# Antibody Fv variants against Q9YH85

Target, UniProt Q9YH85: ASCIVSGYGHYLTFDGFSFDFQSSCALVLCTTIHGACERSDTFPTFTVTVTAKNEDRDTSLACVVKQVEVEVFNYYIVIHRAYKYTVMINNERLYLPLKLGQGKVNIFAFGFHIVVETDFGLKVVYDWKTFLSVTIPRSFQNLTYGLCGRYNGNPDDDLVAAGGTPRFGVTDFVQSWAKRDTFCR

Starting Fv: VH: QVQLVQSGAEVKKPGSSVKVSCKASGYTFSSYFMSWVRQAPGQGLEWIGGIIPELGYTTYNAKFQGRVTITVDKSTTTAYMELSSLRSEDTAVYFCAREPGRIYPYGMDVWGQGTTVTVSS VL: DIQMTQSPSSLSASVGDRVTITCKASQSIDSKLAWYQQKPGKAPKFLIYAASSLQSGVPDRFSGSGSGTDFTLTISSLQPEDFATYFCQQLTDNPYTFGQGTKLEIK

Modelled complex:
Amino acid sequence: ASCIVSGYGHYLTFDGFSFDFQSSCALVLCTTIHGACERSDTFPTFTVTVTAKNEDRDTSLACVVKQVEVEVFNYYIVIHRAYKYTVMINNERLYLPLKLGQGKVNIFAFGFHIVVETDFGLKVVYDWKTFLSVTIPRSFQNLTYGLCGRYNGNPDDDLVAAGGTPRFGVTDFVQSWAKRDTFCR
Amino acid sequence: QVQLVQSGAEVKKPGSSVKVSCKASGYTFSSYFMSWVRQAPGQGLEWIGGIIPELGYTTYNAKFQGRVTITVDKSTTTAYMELSSLRSEDTAVYFCAREPGRIYPYGMDVWGQGTTVTVSS
Amino acid sequence: DIQMTQSPSSLSASVGDRVTITCKASQSIDSKLAWYQQKPGKAPKFLIYAASSLQSGVPDRFSGSGSGTDFTLTISSLQPEDFATYFCQQLTDNPYTFGQGTKLEIK
């Protein structure tokens, strides 16, 4: 299943629920790490975080995906649109293509997209501008949280806040998944 | 031998749709980005969109968003481009072209022979 | 969109001449530029990648140079088969964009 972020702050969850929200905060899109207890004894753990930026000069809602972060295995991967065809990995900037951990993570260009794929089936595709897609295999059903929802075939329960508490509004839901370590809103 | 062979010429009325095929052979289909490019008579080249065949991800030029659908059939190694709501200014030669994937940006190294689409009332 | 502007739009030259075609991008594309040759009724033919690297099978009378915003295609000694239209293309951003073309004619 795929979760999509597209222009104008549009989100489509794994279960087909769609919503719009504009934020400059770093937002957790999809994570297998939830609550106070991390469980990684059966499945690989990962987190995908998106940061958008409003490039609007006049009234347009031209919201771009500025940065994508992928945490997987022992790698912290930062993809920033200002540094096309390079990535930061554990604070070191490297040029594409990259093969990490003897193929556990592959990062490469495909057309004007950057693709991050893992040996367990996580795939992240980013066009350096407005389109971001996260694809996970069926084995992650009911194991994911974040803006992409639960991946359980029910779009009605996709709005689960970071603390595990259901939220009734899109604003509260999105803000609960924000990383609040800097100035953002 | 690497080849992209396209379907034959089409004559269409305004408001209808056209679907052009591009049969790829002689290479690993999933390793190349597939683009569609058109050329109106006496004009330059215009990129329509493209697809990552293995992932099925499509990206379109905003000018065509909403009117174009690009697909692939991996079992036949064939790409398709369907353009709807045709207008006279859509009269052009439509090319498929591949670009190597999994490397730094390169360019469209192999092109199909082109498919002439004529839109007339 | 990144606009690609070619100069000249057309030119006339004789066999044996040195020919220079320029391509200007509206913003930096580093060296992510390709050149194509197109003859009437035919698909474009790939000539140059990465602004200056010659595709396999392309005669060495063709050369490319430039980075950033200003790029040049040079044909050092024009041959009869080189009369065609030439296009540049940027490969850094959606949408891919091409220059408007430079038509190279006899005489």

All structures and binding outcomes here were computed, and no affinity measurement stands behind them.

Variant 1. The mutation was Y to V at position L:96, in CDR-L3 (H: and L: mark the heavy and light chains, target residues have no prefix, and each chain is numbered sequentially). The tyrosine rested against F112 in a target loop. Checked in silico, the mutation looked like a downgrade, and the starting Fv remained the parent sequence. The valine could not be placed reliably, but it was probably too short to replace the ring against F112.

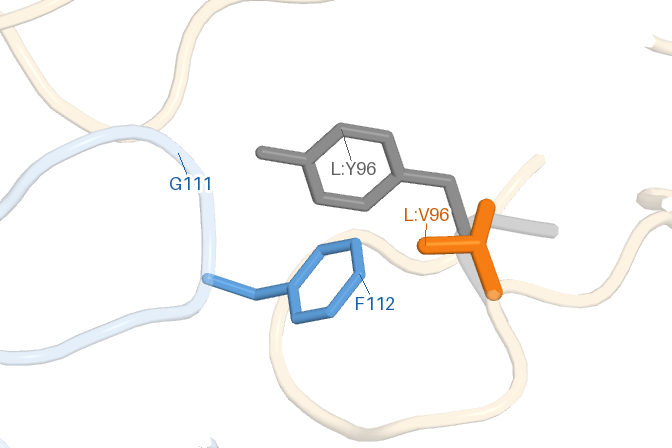
Y to V at position L:96 beside G111 and F112, with the old side chain gray, the new one orange and target residues blue. Each close-up shows one of several predicted models, with close polar atoms joined by dashes; a bond that most other predictions lack is treated as absent in the text.

Variant 2. I to V at position H:103 shortened a CDR-H3 residue that only grazed the target's A109. Following this mutation, the Fv was predicted to bind about as strongly as before, and the parent sequence was kept. Valine made the same marginal contact, which suggested that the missing methyl group had contributed little.

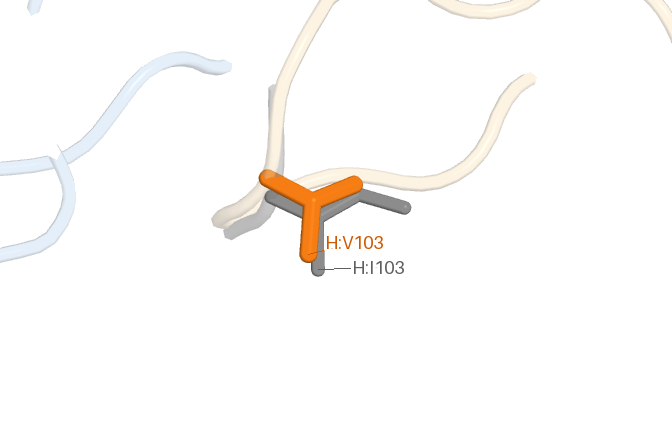
Close-up of I to V at position H:103.

Variant 3. I to Q at position H:103 put a polar amide in place of the same isoleucine beside A109. For this variant, predicted binding improved, and it became the parent sequence. H:Q103 formed a hydrogen bond between its own backbone and that of A109, while H:Y104 gained one to the backbone of the target's L96. As in the valine variant, H:Y57 exchanged its bond to S133 for packing against H113, so that shift was unlikely to explain the gain. Glutamine, which lacks the beta branch of isoleucine and valine, may have let the loop align better with the target strand.

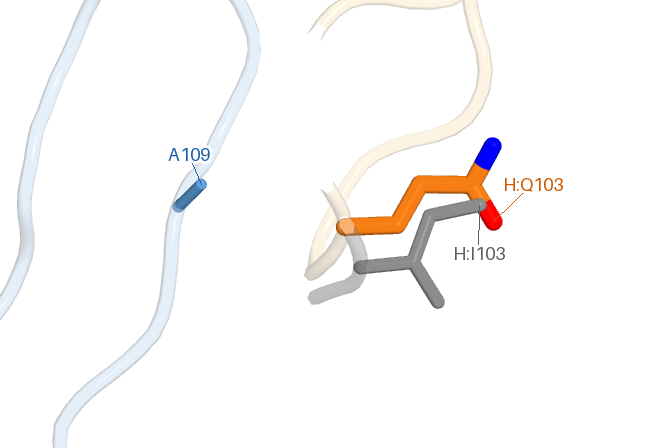
I to Q at position H:103, with the target's A109.

Variant 4. R to E at position H:102 reversed a charge in CDR-H3. The arginine lay against F108 and F110, shared a backbone hydrogen bond with A109 and formed a salt bridge with E117. Against the target, the glutamate form was predicted to perform far worse than the parent sequence and was dropped. No dependable placement emerged for the new residue. The likely cause was repulsion from E117, together with the loss of a long side chain suited to lying across aromatic rings.

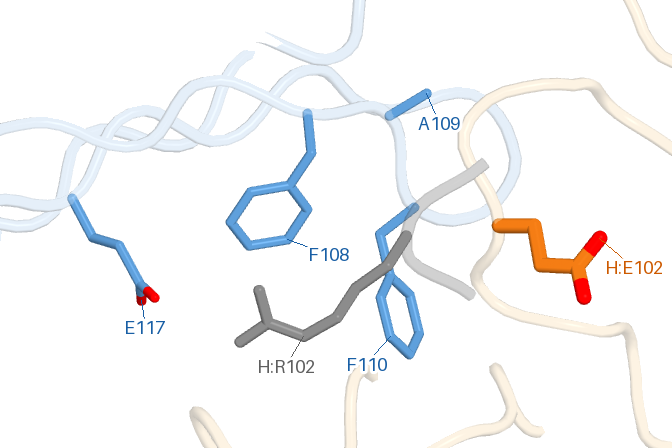
R to E at position H:102, with the target's F108, A109, F110 and E117.

Variant 5. K to Y at position L:32 replaced a CDR-L1 lysine that leaned on the target's Y85. Checked in silico, this looked like a large upgrade, and it was carried forward. The tyrosine packed against the same residue, where its ring probably offered a broader, more rigid surface without the cost of partly burying a charge. The heavy chain also shifted: H:Y57 gained contacts with F131 and S133, while H:F33, H:Y57 and H:T59 lost theirs with H113. The benefit may therefore not have been entirely local.

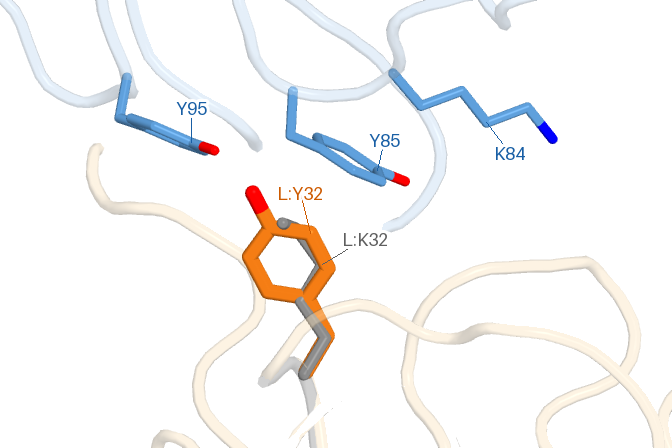
K to Y at position L:32, with the old binder overlaid on the new pose beside the target's K84, Y85 and Y95.

Variant 6. T to Y at position L:92 enlarged a CDR-L3 residue that only brushed K84 and Y85. Following the mutation, the Fv was expected to bind about as strongly as before, so the parent sequence stood. The tyrosine packed against both target residues and made backbone hydrogen bonds to them, while H:Y57 lost its bond to S133. These changes may have offset each other.

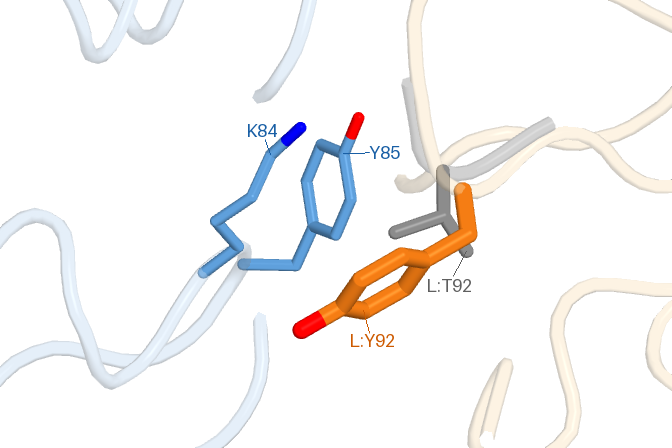
T to Y at position L:92, with the target's K84 and Y85.

Variant 7. P to S at position H:105 removed a CDR-H3 proline that sat against Y85. For the serine variant, modelled binding deteriorated sharply, and proline was retained. Serine hydrogen-bonded to Y85 instead of packing against it. Elsewhere, H:F33 came away from F112 and H:E54 lost a salt bridge with K123. A small polar group was probably a poor substitute for proline's nonpolar ring and its restraint on the loop.

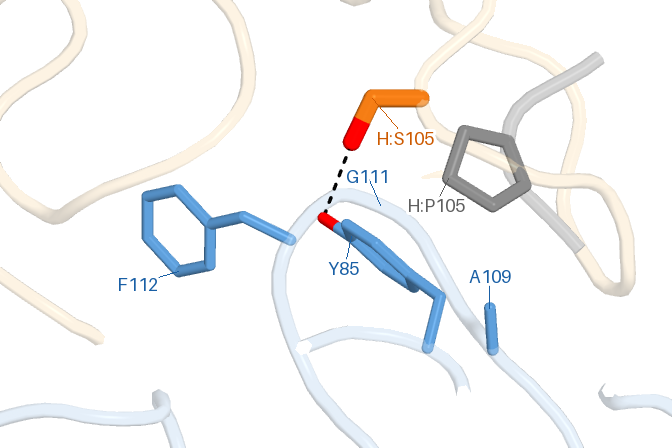
P to S at position H:105, with the target's Y85, A109, G111 and F112.

Variant 8. T to I at position L:92 put a branched hydrocarbon where threonine lightly touched K84 and Y85. Against the target, the isoleucine form was computed to perform on a par with the parent sequence and was not adopted. Isoleucine packed against Y85 and L:D30 gained a hydrogen bond to the target's Y95, but the salt bridge between H:E54 and K123 disappeared, possibly cancelling any benefit.

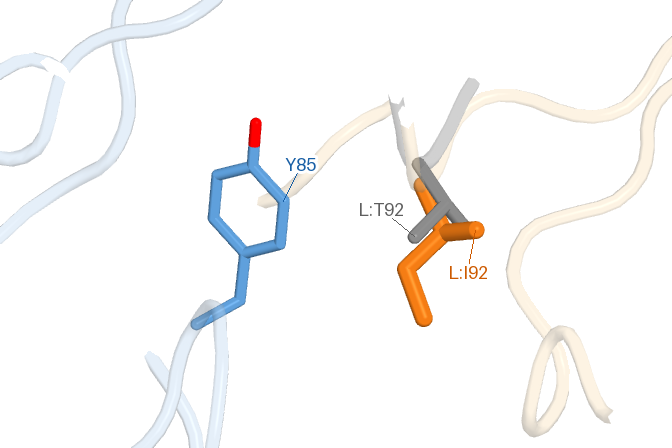
T to I at position L:92, with the target's Y85.

Variant 9. T to F at position L:92 exchanged the same threonine, at the edge of K84 and Y85, for a plain aromatic ring. Checked in silico, it looked like a slight upgrade and entered the parent sequence. Phenylalanine packed against both residues and made backbone hydrogen bonds to them, just as tyrosine had. Here the bond from H:Y57 to S133 survived, which may have helped, but the local contacts did not explain the small difference between the two rings.

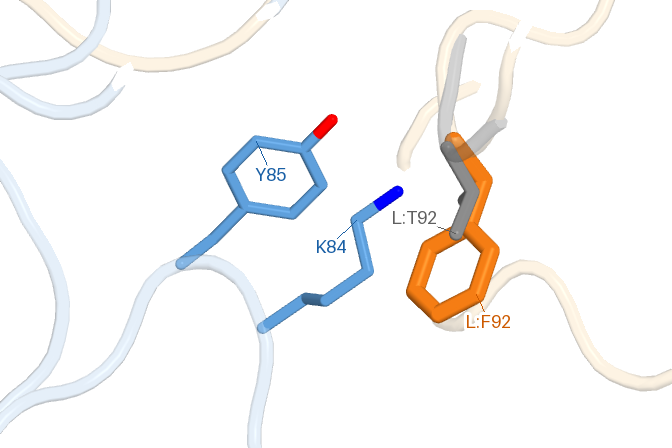
T to F at position L:92, with the target's K84 and Y85.

Variant 10. P to Q at position H:105 placed a long, flexible side chain where proline met Y85. Following this mutation, the Fv was predicted to bind more weakly, and the parent sequence was unchanged. Glutamine kept the packing against Y85 and hydrogen-bonded to the G111 backbone. However, H:R102 lost its contact with F110 and H:Q103 its backbone bond to A109. Together with the serine result, this suggested that proline supplied both nonpolar contact and loop shape, and that glutamine replaced only the contact.

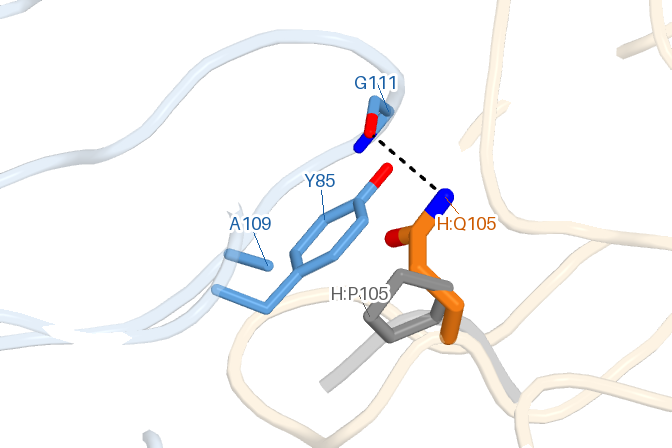
P to Q at position H:105, with the target's Y85, A109 and G111.

Variant 11. T to Q at position H:59 lengthened a CDR-H2 residue that lay against F112. For this variant, predicted binding persisted essentially unchanged, and threonine stayed. Glutamine reached both F112 and H113, but H:F33, H:Y57 and H:R102 lost packing against F112, H113 and F110, respectively. Contact seemed to have been redistributed with no net benefit.

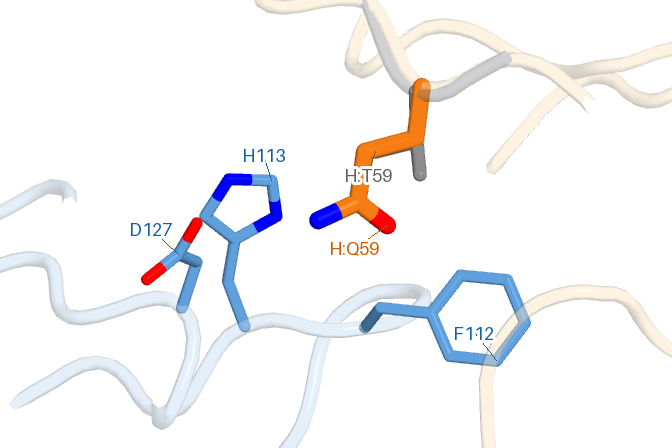
T to Q at position H:59, with the target's F112, H113 and D127.

Variant 12. N to W at position L:94 introduced a bulky ring in CDR-L3, where asparagine touched F112. Against the target, the tryptophan form was modelled as performing on a par with the parent sequence and was not kept. Tryptophan packed against F112, D127 and K129 and hydrogen-bonded to the latter two. Meanwhile L:F92 lost its packing against Y85, so accommodating the larger residue may have cost as much as it added.

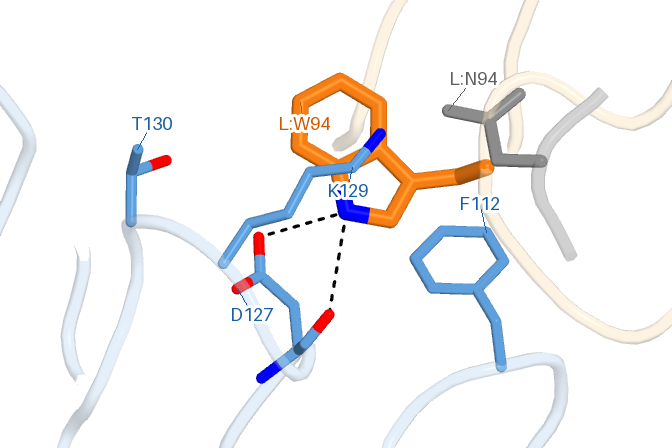
N to W at position L:94, with the target's F112, D127, K129 and T130.

Variant 13. T to N at position H:59 substituted a short amide for the threonine beside F112. Checked in silico, it looked like a wash and was not carried forward. Asparagine kept the packing and added hydrogen bonds to H113 and the F112 backbone, while H:F33 lost contact with F112 and H:Y57 with H113. The new bonds may have done little more than replace bonds to water.

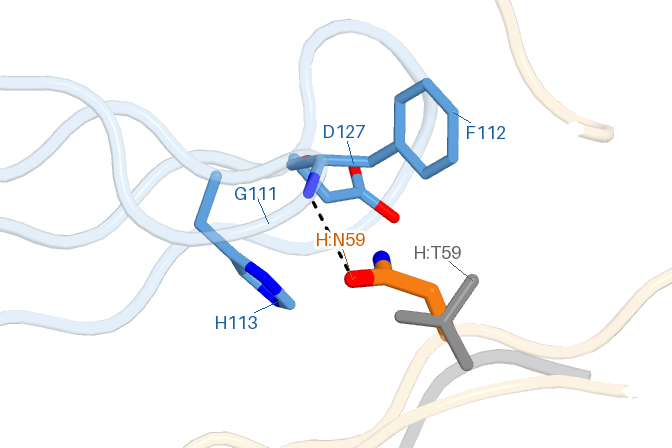
T to N at position H:59, with the target's G111, F112, H113 and D127.

Variant 14. D to V at position L:93 removed a CDR-L3 carboxylate that formed a salt bridge with K84. Following the mutation, the Fv was predicted to bind about as strongly as before, and aspartate was retained. Valine packed against K84, and L:F92 lost its backbone bond to that residue. Either the salt bridge was worth little or the nonpolar contact made up for it.

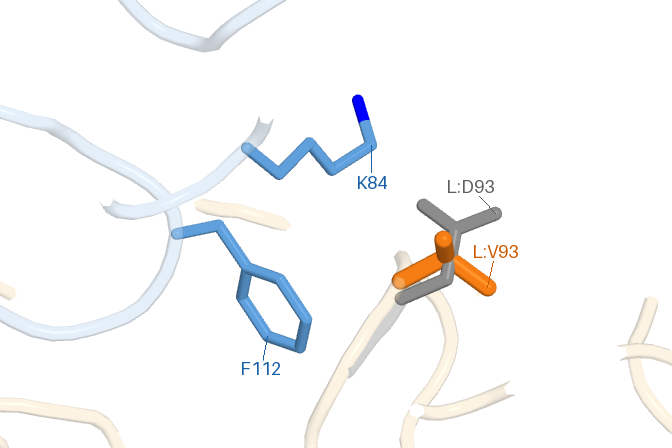
D to V at position L:93, with the target's K84 and F112.

Variant 9 ranked highest overall and was predicted to bind far better than the starting Fv. It combined I to Q at position H:103, K to Y at position L:32 and T to F at position L:92, and its interface was modelled with confidence.

Final Fv: VH: QVQLVQSGAEVKKPGSSVKVSCKASGYTFSSYFMSWVRQAPGQGLEWIGGIIPELGYTTYNAKFQGRVTITVDKSTTTAYMELSSLRSEDTAVYFCAREPGRQYPYGMDVWGQGTTVTVSS VL: DIQMTQSPSSLSASVGDRVTITCKASQSIDSYLAWYQQKPGKAPKFLIYAASSLQSGVPDRFSGSGSGTDFTLTISSLQPEDFATYFCQQLFDNPYTFGQGTKLEIK

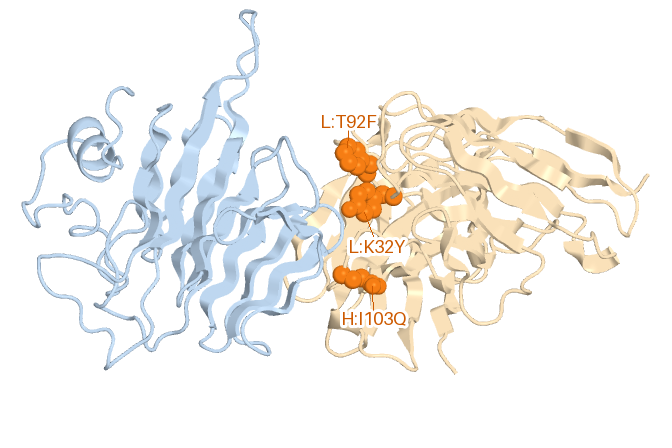
The final complex, with the target pale blue, the binder pale orange and the side chains that differ from the start as orange spheres.

Along the target strand from F108 to F110, the predictions favored a CDR-H3 that matched both backbone and charge. That meant arginine at H:102 to cover the two rings and pair with E117, glutamine at H:103 with its backbone bonded to A109, and proline at H:105 to meet Y85 and probably hold the loop in shape. Around Y85 they favored aromatic side chains, above all tyrosine at L:32, with a slight further benefit from phenylalanine at L:92. At F112, which was also surrounded by H:F33, H:W47, H:T59 and L:N94, they favored keeping the tyrosine ring at L:96.

The choices to avoid, by these predictions, were a negative charge at H:102, flexible polar residues at H:105 and a small side chain at L:96. Positions H:59, L:93 and L:94 tolerated the replacements tried, but extra packing or hydrogen bonds there brought no predicted gain in binding.